How can a nanobody grip a surface that mixes greasy side chains with long, positively charged ones? The site on this bacterial toxin offers leucine, isoleucine and proline among lysines and arginines, so a binder must cover nonpolar patches without stranding charges away from water. All structures and outcomes here are computed, and real binding may differ.

Target sequence: MKPFRWSPEKNEIVKAERGMSFERIVVSIEAGGLLDILAHSNQAKYPGQRVLVVACDSYVYLVPFVEEEDYFFLKTVIPSRKATRDYLDQGETDAEK

Starting nanobody: EVQLVESGGGLVQAGDSLRLSCTASGRSVDDLTVAWFRQAPGKEREFVSVILARFGLIDYADSVRGRFSISADSAKNTVYLQMNSLKPEDTAVYYCAVNDTYIDLGDQSASVYDHWGQGTQVTVSS

The two are predicted to dock like this:
């Protein structure tokens, strides 16, 4: 598998705003937490853009990425109550943030 | 500064279809979380659907899943809500709302959206 890369500045935003980091996402993937990979429906505008569906700590995160020749570039981390419900089972309610 | 204009509302019969439009100015819809909410008389605003167009990510309220579809046209800076198989209980003012960052897609609270349109009335008669 190609290595993962990201913006250090974006990683600080993800940590501060969402309590998650790209490092934690990669560790979860390596531990078998990758549940799915979604393709962007508009490949003409966003060629090669896909979304990792990653389980971490009983919650699901959507991680948009672009495949480059030598690495996958992770763009951001989006927590998803919908994906948590759809991939990990029913009805967990998160506190509003 | 983002501004939103909804259009496409009207009076229709149960079972009909209607397409709502939300045209943004000041920001690209690709860089926003764009949602539709609706408000029936005497009720609180209710989440309908959300799109993060840049990432191809979409969600729906359970009450409309399978009947409504949300899409974006970046060239027109517009988000659409296609509403099929309309029911009288879909009668409401429909609002377009945005957050200028990316939020949890399943967060259905109106309080997380910073900018709202003026709304467009949809009335579905029996």
């Amino acid at each position: 598998m190609k290595p993962f890369r990201w913006s250090p500045e974006k990683n600080e935003i993800v940590k501060a705003e969402r309590g998650m980091s790209f490092e934690r996402i990669v560790v979860s993937i390596e531990a078998g937490g990758l549940l799915d990979i979604l393709a962007h429906s508009n490949q003409a505008k966003y060629p090669g853009q896909r979304v990792l569906v990653v389980a971490c700590d009983s919650y699901v995160y959507l991680v948009p990425f672009v495949e480059e020749e030598d690495y996958f570039f992770l763009k951001t981390v989006i927590p998803s109550r919908k994906a948590t419900r759809d991939y990990l089972d029913q009805g967990e309610t998160d506190a509003e943030k | 500064e983002v501004q939103l204009v909804e259009s496409g509302g009207g009076l229709v019969q149960a079972g009909d279809s209607l397409r709502l439009s939300c045209t943004a100015s000041g920001r690209s819809v690709d860089d926003l979380t764009v949602a539709w909410f609706r408000q029936a008389p005497g009720k609180e605003r209710e989440f309908v659907s959300v799109i993060l167009a840049r990432f191809g990510l979409i969600d729906y309220a359970d009450s409309v899943r399978g009947r409504f579809s949300i899409s974006a046209d970046s060239a027109k800076n517009t988000v659409y809500l296609q509403m099929n198989s309309l029911k009288p209980e879909d009668t409401a003012v429909y609002y377009c709302a945005v957050n200028d960052t990316y939020i949890d897609l399943g967060d259905q609270s109106a309080s997380v959206y910073d900018h709202w349109g003026q709304g467009t009335q949809v009335t579905v008669s029996s």

Residues are numbered sequentially along each chain, without an antibody numbering scheme. Each candidate carries swaps in the binder and is compared with the parent sequence, the best design so far.

Does the Phe55→Tyr/Leu57→Trp/Asp59→Glu candidate hold the target more tightly? In CDR2, Phe55 lies against target Pro64, Thr76 and Ile78, Leu57 against target Leu62, and Asp59 against target Lys82.

Result: Seemingly not; its predicted grip loosens, and the parent sequence stays. The candidate cannot be placed reliably. All three side chains grow, so crowding is a possible cause.

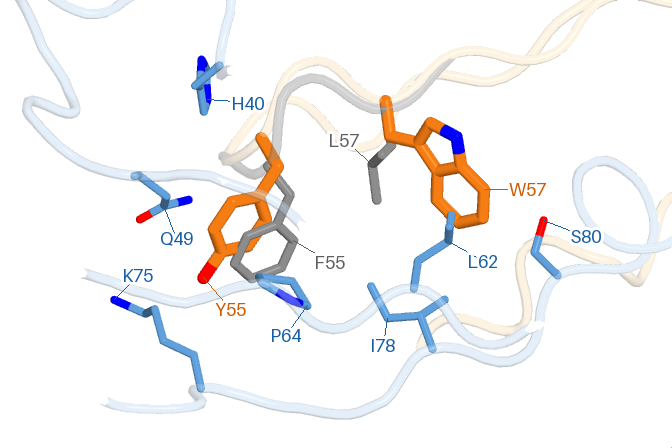
Phe55→Tyr/Leu57→Trp, laid onto the parent's pose, with old side chains gray, new ones orange and target residues, including Leu62, Pro64 and Ile78, blue. The close-ups each come from a single predicted structure, whose polar contacts are dashed; only those that persist from model to model count as bonds in the text.

Which way does binding move with Phe55→Tyr/Asp107→Thr? Phe55 covers target Pro64, Thr76 and Ile78, while Asp107 in CDR3 only grazes target Arg81.

Result: No directional change is predicted, and neither swap is kept. Tyr55 covers the same three residues, and Thr107 still grazes Arg81. The patch apparently accepts either ring, which points to the other swaps as the previous candidate's trouble.

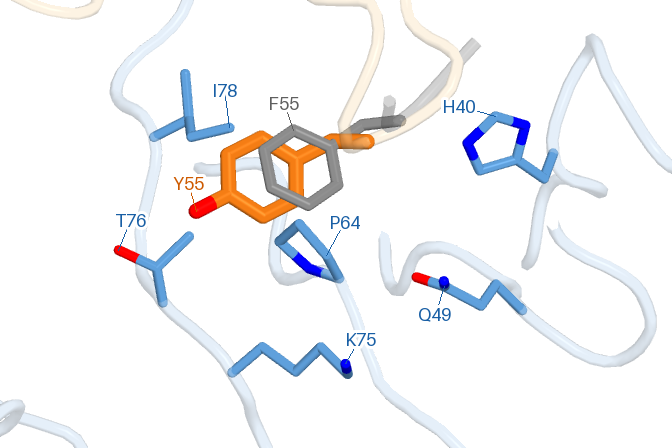
Phe55→Tyr beside target Pro64, Thr76 and Ile78.

Does Ala53→Ile/Phe55→Leu/Ile103→Val strengthen the binder's hold? Ala53 makes a backbone hydrogen bond with target His40, Phe55 covers the patch around target Pro64, and Ile103 brushes target Ile78.

Result: No, predicted binding gets weaker, and the swaps are dropped. No dependable pose emerges. Leucine may cover the patch less well than a flat ring, or isoleucine may crowd His40.

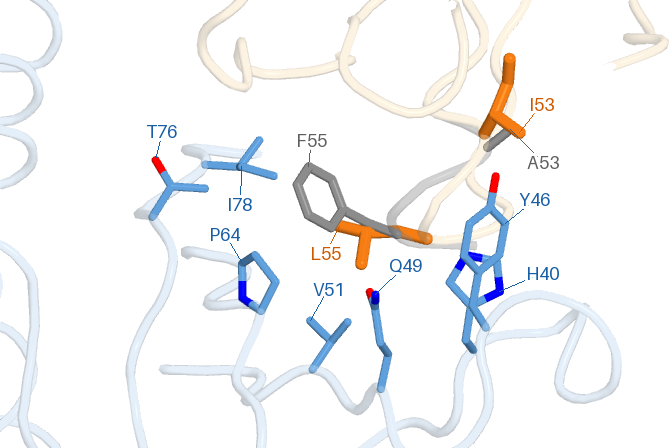
Phe55→Leu/Ala53→Ile near target His40, Pro64 and Ile78.

Is this binder improved by Phe55→Val/Ile58→Pro/Tyr102→Asn? Phe55 meets target Pro64, Thr76 and Ile78, Ile58 has no lasting contact, and Tyr102 skims target Arg18.

Result: It appears not; predicted binding worsens, and the parent sequence stands. The pose is uncertain. Removing two aromatic rings may cost contact surface, while proline could distort CDR2.

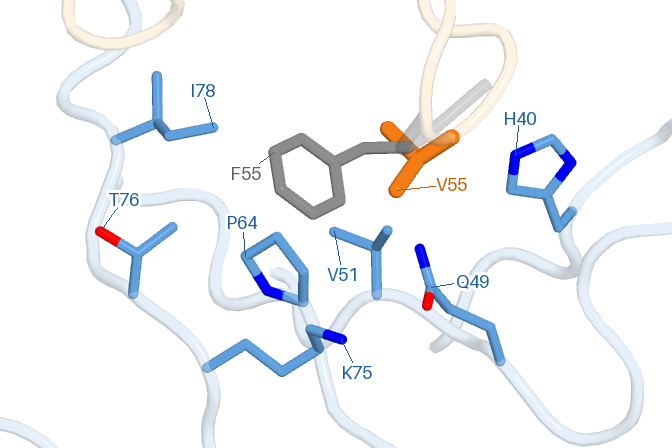
Phe55→Val, laid onto the parent's pose, near target Pro64, Thr76 and Ile78.

Does the Asp30→Glu/Leu52→Pro/Ser109→Tyr candidate hold on more tightly? Asp30 in CDR1 forms a salt bridge with target Lys45 and a hydrogen bond with target Tyr46. Leu52 brushes target Ile78, and Ser109 has no regular partner.

Result: Seemingly not; the modelled grip loosens, and nothing is kept. With no trustworthy pose, the cause is unclear. Glutamate keeps the charge but may overreach, and proline removes a backbone hydrogen-bond donor.

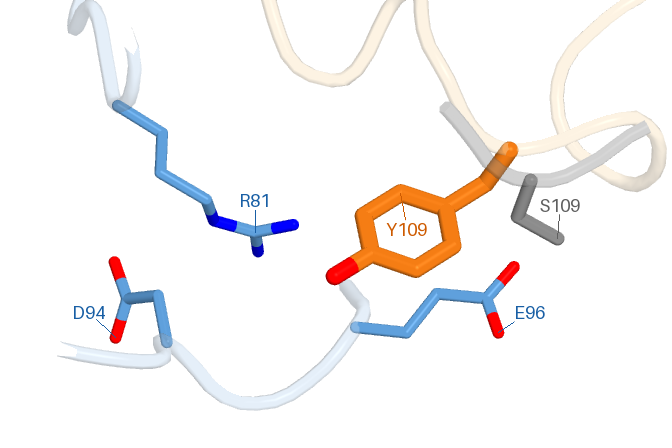
Ser109→Tyr, laid onto the parent's pose, with target Arg81, Asp94 and Glu96.

Which way does binding move with Thr101→Arg/Ile103→Val/Leu105→Ile/Gln108→Glu, all in CDR3? Thr101 and Gln108 lack steady contacts, Ile103 brushes target Ile78, and Leu105 lightly meets target Leu62, Pro79 and Ser80.

Result: Upward: predicted binding improves, and this becomes the parent sequence. Ile105 makes backbone-to-backbone hydrogen bonds with target Pro79, Arg81 and Lys82, plus a backbone hydrogen bond with Ser80. Val103 grazes Ile78 and Pro79, while Arg101 and Glu108 just reach the oppositely charged target Glu17 and Arg81. Elsewhere, Phe55 gains contact with target Gln49, and Asp59 a salt bridge with target Arg85. A better-seated CDR3 backbone may explain the gain, though no single swap can be credited.

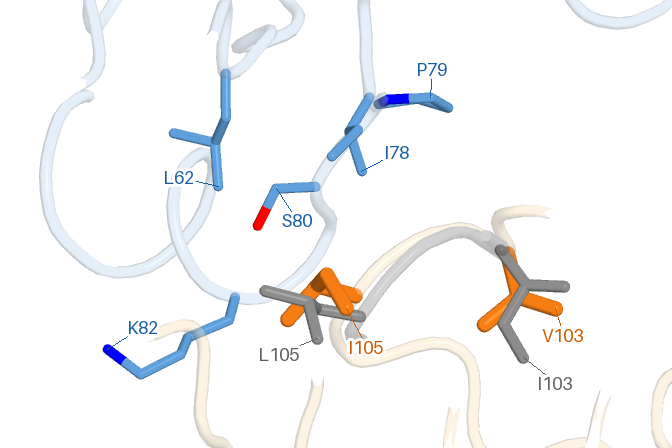
Leu105→Ile/Ile103→Val beside target Leu62, Ile78, Pro79, Ser80 and Lys82.

Does Asp30→Leu/Arg54→Gly/Ile105→Met strengthen the hold? Asp30 pairs with target Lys45 and Tyr46. Arg54 leans on that tyrosine and has a backbone hydrogen bond with target His40, while Ile105 bonds along target residues 79 to 82.

Result: No, predicted binding gets much weaker, and the swaps are discarded. The model finds no convincing placement. Leucine cannot form a salt bridge and glycine has no side chain to offer Tyr46, so several supports may fail together.

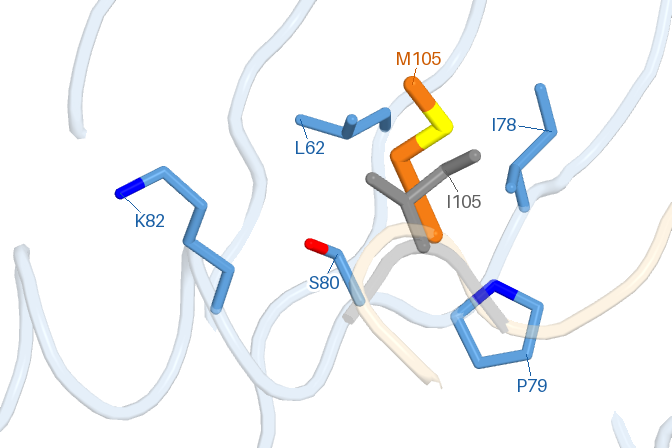
Ile105→Met near target Leu62, Pro79, Ser80 and Lys82.

Is the binder improved by Arg54→Pro/Leu57→Ile/Gly106→Glu? Arg54 contacts target His40 and Tyr46, Leu57 rests on target Leu62 and Ile78, and Gly106 skims target Arg81, Lys82 and Arg85.

Result: It appears not; predicted binding worsens sharply, and the parent sequence remains. No pose is reliable. Glutamate suits those positive neighbours in charge, but the loop may need glycine's small size, and proline could strain CDR2.

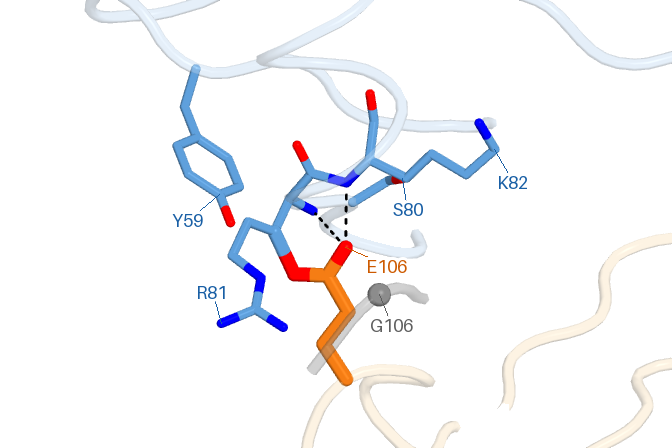
Gly106→Glu near target Ser80, Arg81 and Lys82.

Does the Leu57→Ser/Ile58→Lys candidate cling more tightly? Leu57 covers target Leu62 and Ile78, and Ile58 now grazes target Lys82.

Result: Seemingly not; the expected grip loosens greatly, and neither swap survives. Its placement is unresolved. Serine probably leaves the greasy patch uncovered, and the new lysine may repel Lys82.

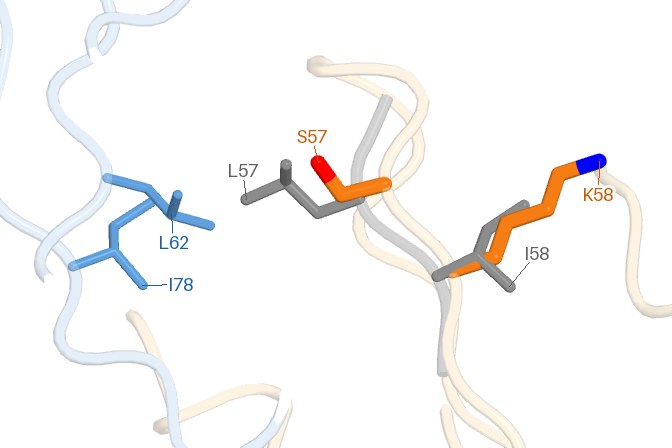
Leu57→Ser/Ile58→Lys, laid onto the parent's pose, with target Leu62 and Ile78.

Which way does binding move with Leu52→Phe/Arg54→Leu/Gly106→Pro? Leu52 brushes target Ile78, Arg54 engages target His40 and Tyr46, and Gly106 lies lightly against target Arg81, Lys82 and Arg85.

Result: Downward: predicted binding deteriorates steeply, and the candidate is set aside. It has no well-defined pose. Proline may bend the backbone next to Ile105, although the added bulk at 52 or lost charge at 54 could also matter.

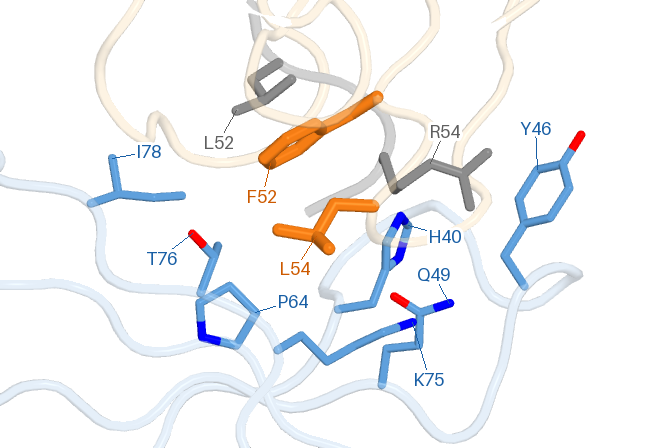
Arg54→Leu/Leu52→Phe near target His40, Tyr46 and Ile78.

Does Leu52→Ile/Arg54→Lys/Asn99→Ser strengthen the hold? Leu52 grazes target Ile78, Arg54 meets target His40 and Tyr46, and Asn99 in CDR3 has no consistent contact.

Result: Yes, it is predicted to strengthen binding, and all three swaps carry forward. Ile52 still grazes Ile78, Lys54 only brushes target His40, Tyr46 and Gln49, and Ser99 has no partner. Asp30 loses its salt bridge, and Tyr102 its packing against target Arg18 and Thr76. These contacts do not explain the gain.

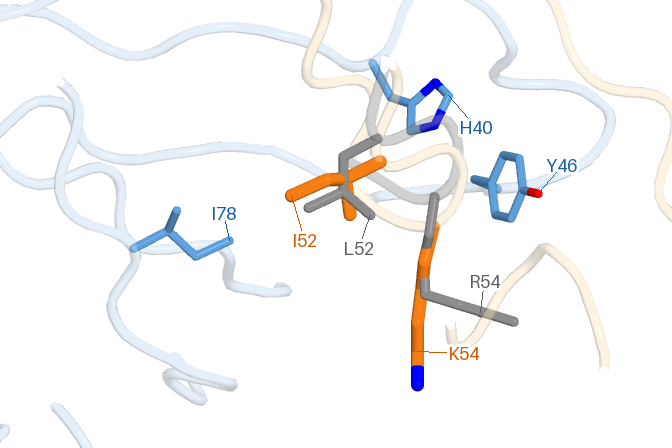
Arg54→Lys/Leu52→Ile beside target His40, Tyr46 and Ile78.

Is the binder improved by Thr33→Ser/Asp114→Gln? Neither Thr33 in CDR1 nor Asp114 in CDR3 has a steady contact with the target.

Result: It appears so in the prediction, and this is the new parent sequence. Neither new residue finds a target partner, but Asp30 regains its salt bridge with target Lys45, and framework Ser74 settles against that lysine. The effect is probably indirect, perhaps through loop positioning.

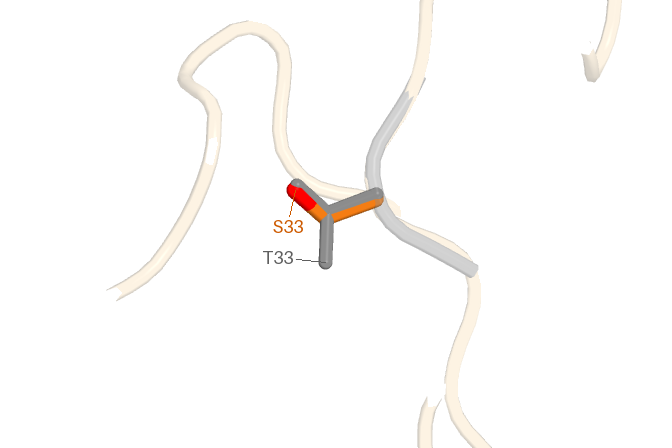
Thr33→Ser, with no target residue near enough to be drawn.

Does the Asp59→Glu/Asp104→Met/Ile105→Glu/Gly106→Gln candidate hold on more tightly? Asp59 rests on target Lys82. Asp104 lies against target Pro79 and Ser80 and hydrogen-bonds to target Tyr59 and the Arg81 backbone. Ile105 touches target Leu62 and Lys82 and bonds along residues 79 to 82, while Gly106 grazes Arg81 and Lys82.

Result: Seemingly not; the computed grip loosens markedly, and the swaps are rejected. Glu59 still meets Lys82, Met104 lies against target Ile78, and Gln106 loses touch. Glu105 takes over the Tyr59 bond and lies along Pro79 to Arg81, but retains a backbone bond only with Ser80. Lys54 also loses a backbone bond with target Gln49. CDR3 seems to slip, putting an acid in Asp104's place at the expense of backbone pairing.

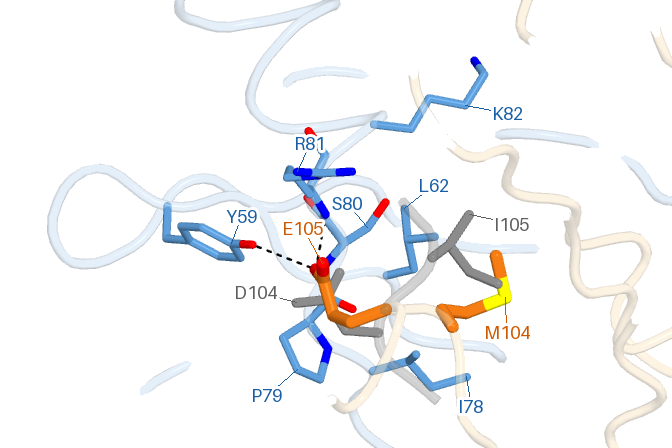
Ile105→Glu/Asp104→Met near target Tyr59, Ile78, Pro79, Ser80 and Arg81.

Which way does binding move with Lys54→Ala/Asp100→Leu/Arg101→Phe/Ile105→Leu? Lys54 now leans on target Tyr46 and has backbone bonds with target His40 and Gln49. Asp100 has no steady partner, Arg101 meets target Glu17, and Ile105 contacts target Leu62 and residues 79 to 82.

Result: Downward: predicted binding deteriorates greatly, so the parent sequence is retained. Ala54 keeps its backbone bonds but loses Tyr46, Leu100 has no partner, and Phe101 still meets Glu17. Leu105 preserves the backbone bonds, so they do not require isoleucine, and its side chain meets Leu62 and Ser80. Ile52 gains packing against target Ile78, while Phe55 loses Gln49. Uncovering Tyr46 and removing the positive charge beside Glu17 are plausible costs.

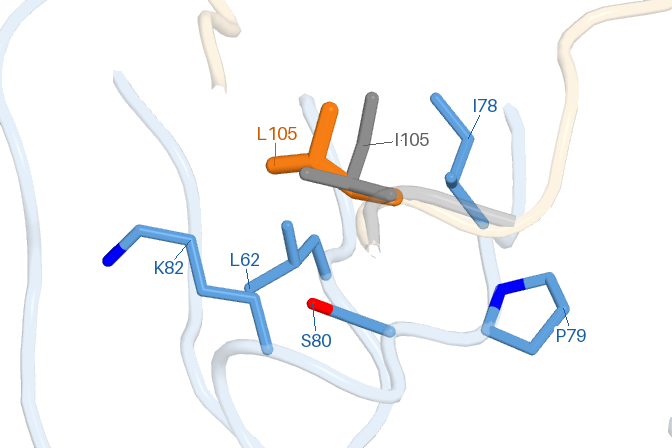
Ile105→Leu beside target Leu62, Pro79, Ser80 and Lys82.

Does Leu57→Ile/Asp59→Leu strengthen the hold? Leu57 sits on target Leu62, and Asp59 on target Lys82.

Result: No, predicted binding gets far weaker, and both swaps are dropped. Ile57 touches target Val51 and Leu62, and Leu59 still meets Lys82. Binder Ile58 reaches target Ser41, and binder Tyr60 and Asp62 gain a backbone bond and a salt bridge with Lys82. However, Lys54 and Phe55 lose target Gln49, and Ser74 loses target Lys45. The binder may shift into a poorer fit despite its new contacts.

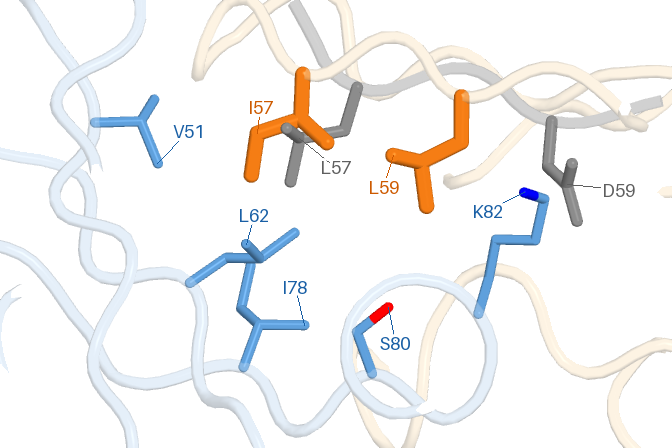
Leu57→Ile/Asp59→Leu near target Val51, Leu62 and Lys82.

Is the binder improved by Asp30→Ser/Leu57→Lys/Tyr102→Leu/Asp104→Thr? Asp30 pairs with target Lys45 and Tyr46, and Leu57 covers target Leu62. Tyr102 now rests on target Thr76 and Ile78, with a backbone bond to target Arg18, while Asp104 bonds to target Tyr59 and Arg81.

Result: It appears not; predicted binding worsens severely, and nothing carries forward. The complex cannot be modelled with assurance. Removing two acids and placing lysine against a greasy patch probably suits this positively charged site poorly.

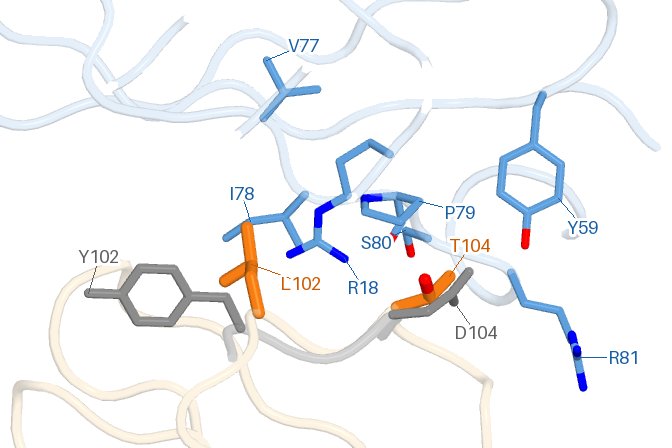
Tyr102→Leu/Asp104→Thr, laid onto the parent's pose, near target Arg18, Tyr59, Ile78 and Arg81.

The best design overall combines Thr101→Arg/Ile103→Val/Leu105→Ile/Gln108→Glu, Leu52→Ile/Arg54→Lys/Asn99→Ser and Thr33→Ser/Asp114→Gln. It is predicted to bind far better than the start, with a confidently modelled interface.

Final nanobody: EVQLVESGGGLVQAGDSLRLSCTASGRSVDDLSVAWFRQAPGKEREFVSVIIAKFGLIDYADSVRGRFSISADSAKNTVYLQMNSLKPEDTAVYYCAVSDRYVDIGDESASVYQHWGQGTQVTVSS

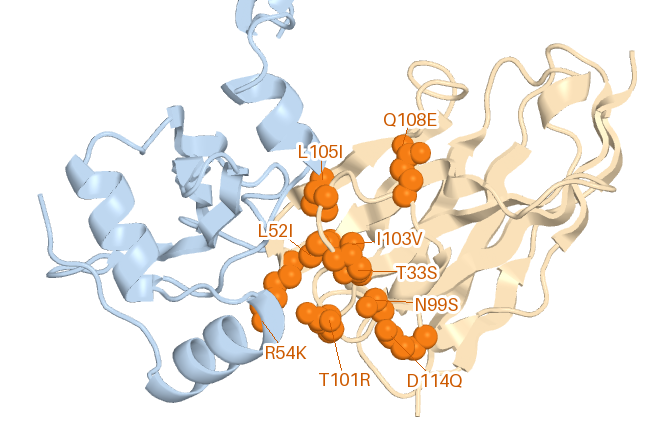
The final complex, with the target pale blue, the binder pale orange and side chains that differ from the start as orange spheres.

What does this target want from a binder? Since swaps always came in groups, preferences at single positions are inferences. In CDR2, the predictions favor an aromatic ring at 55 over target Pro64, Thr76 and Ile78, and leucine at 57 against target Leu62. They also favor a long, basic side chain at 54 beside target Tyr46, with the surrounding backbone bonded to target His40.

In CDR3, they favor a nonpolar residue such as isoleucine at 105, its backbone paired with target residues 79 to 82, flanked by Asp104 bonding to target Tyr59 and by a small Gly106. Binder Tyr102 adds cover for target Thr76 and Ile78, and Arg101 faces target Glu17. Aspartates at 30 and 59 complement target Lys45 and Lys82, although framework Arg65 remains near the like-charged target Arg85.

The predictions argue against prolines in these loops, polar or bulky residues at 57, small side chains at 54 or 55, and removing the contacting acids. They favor preserving this core while making modest swaps around it, even at positions that do not touch the target.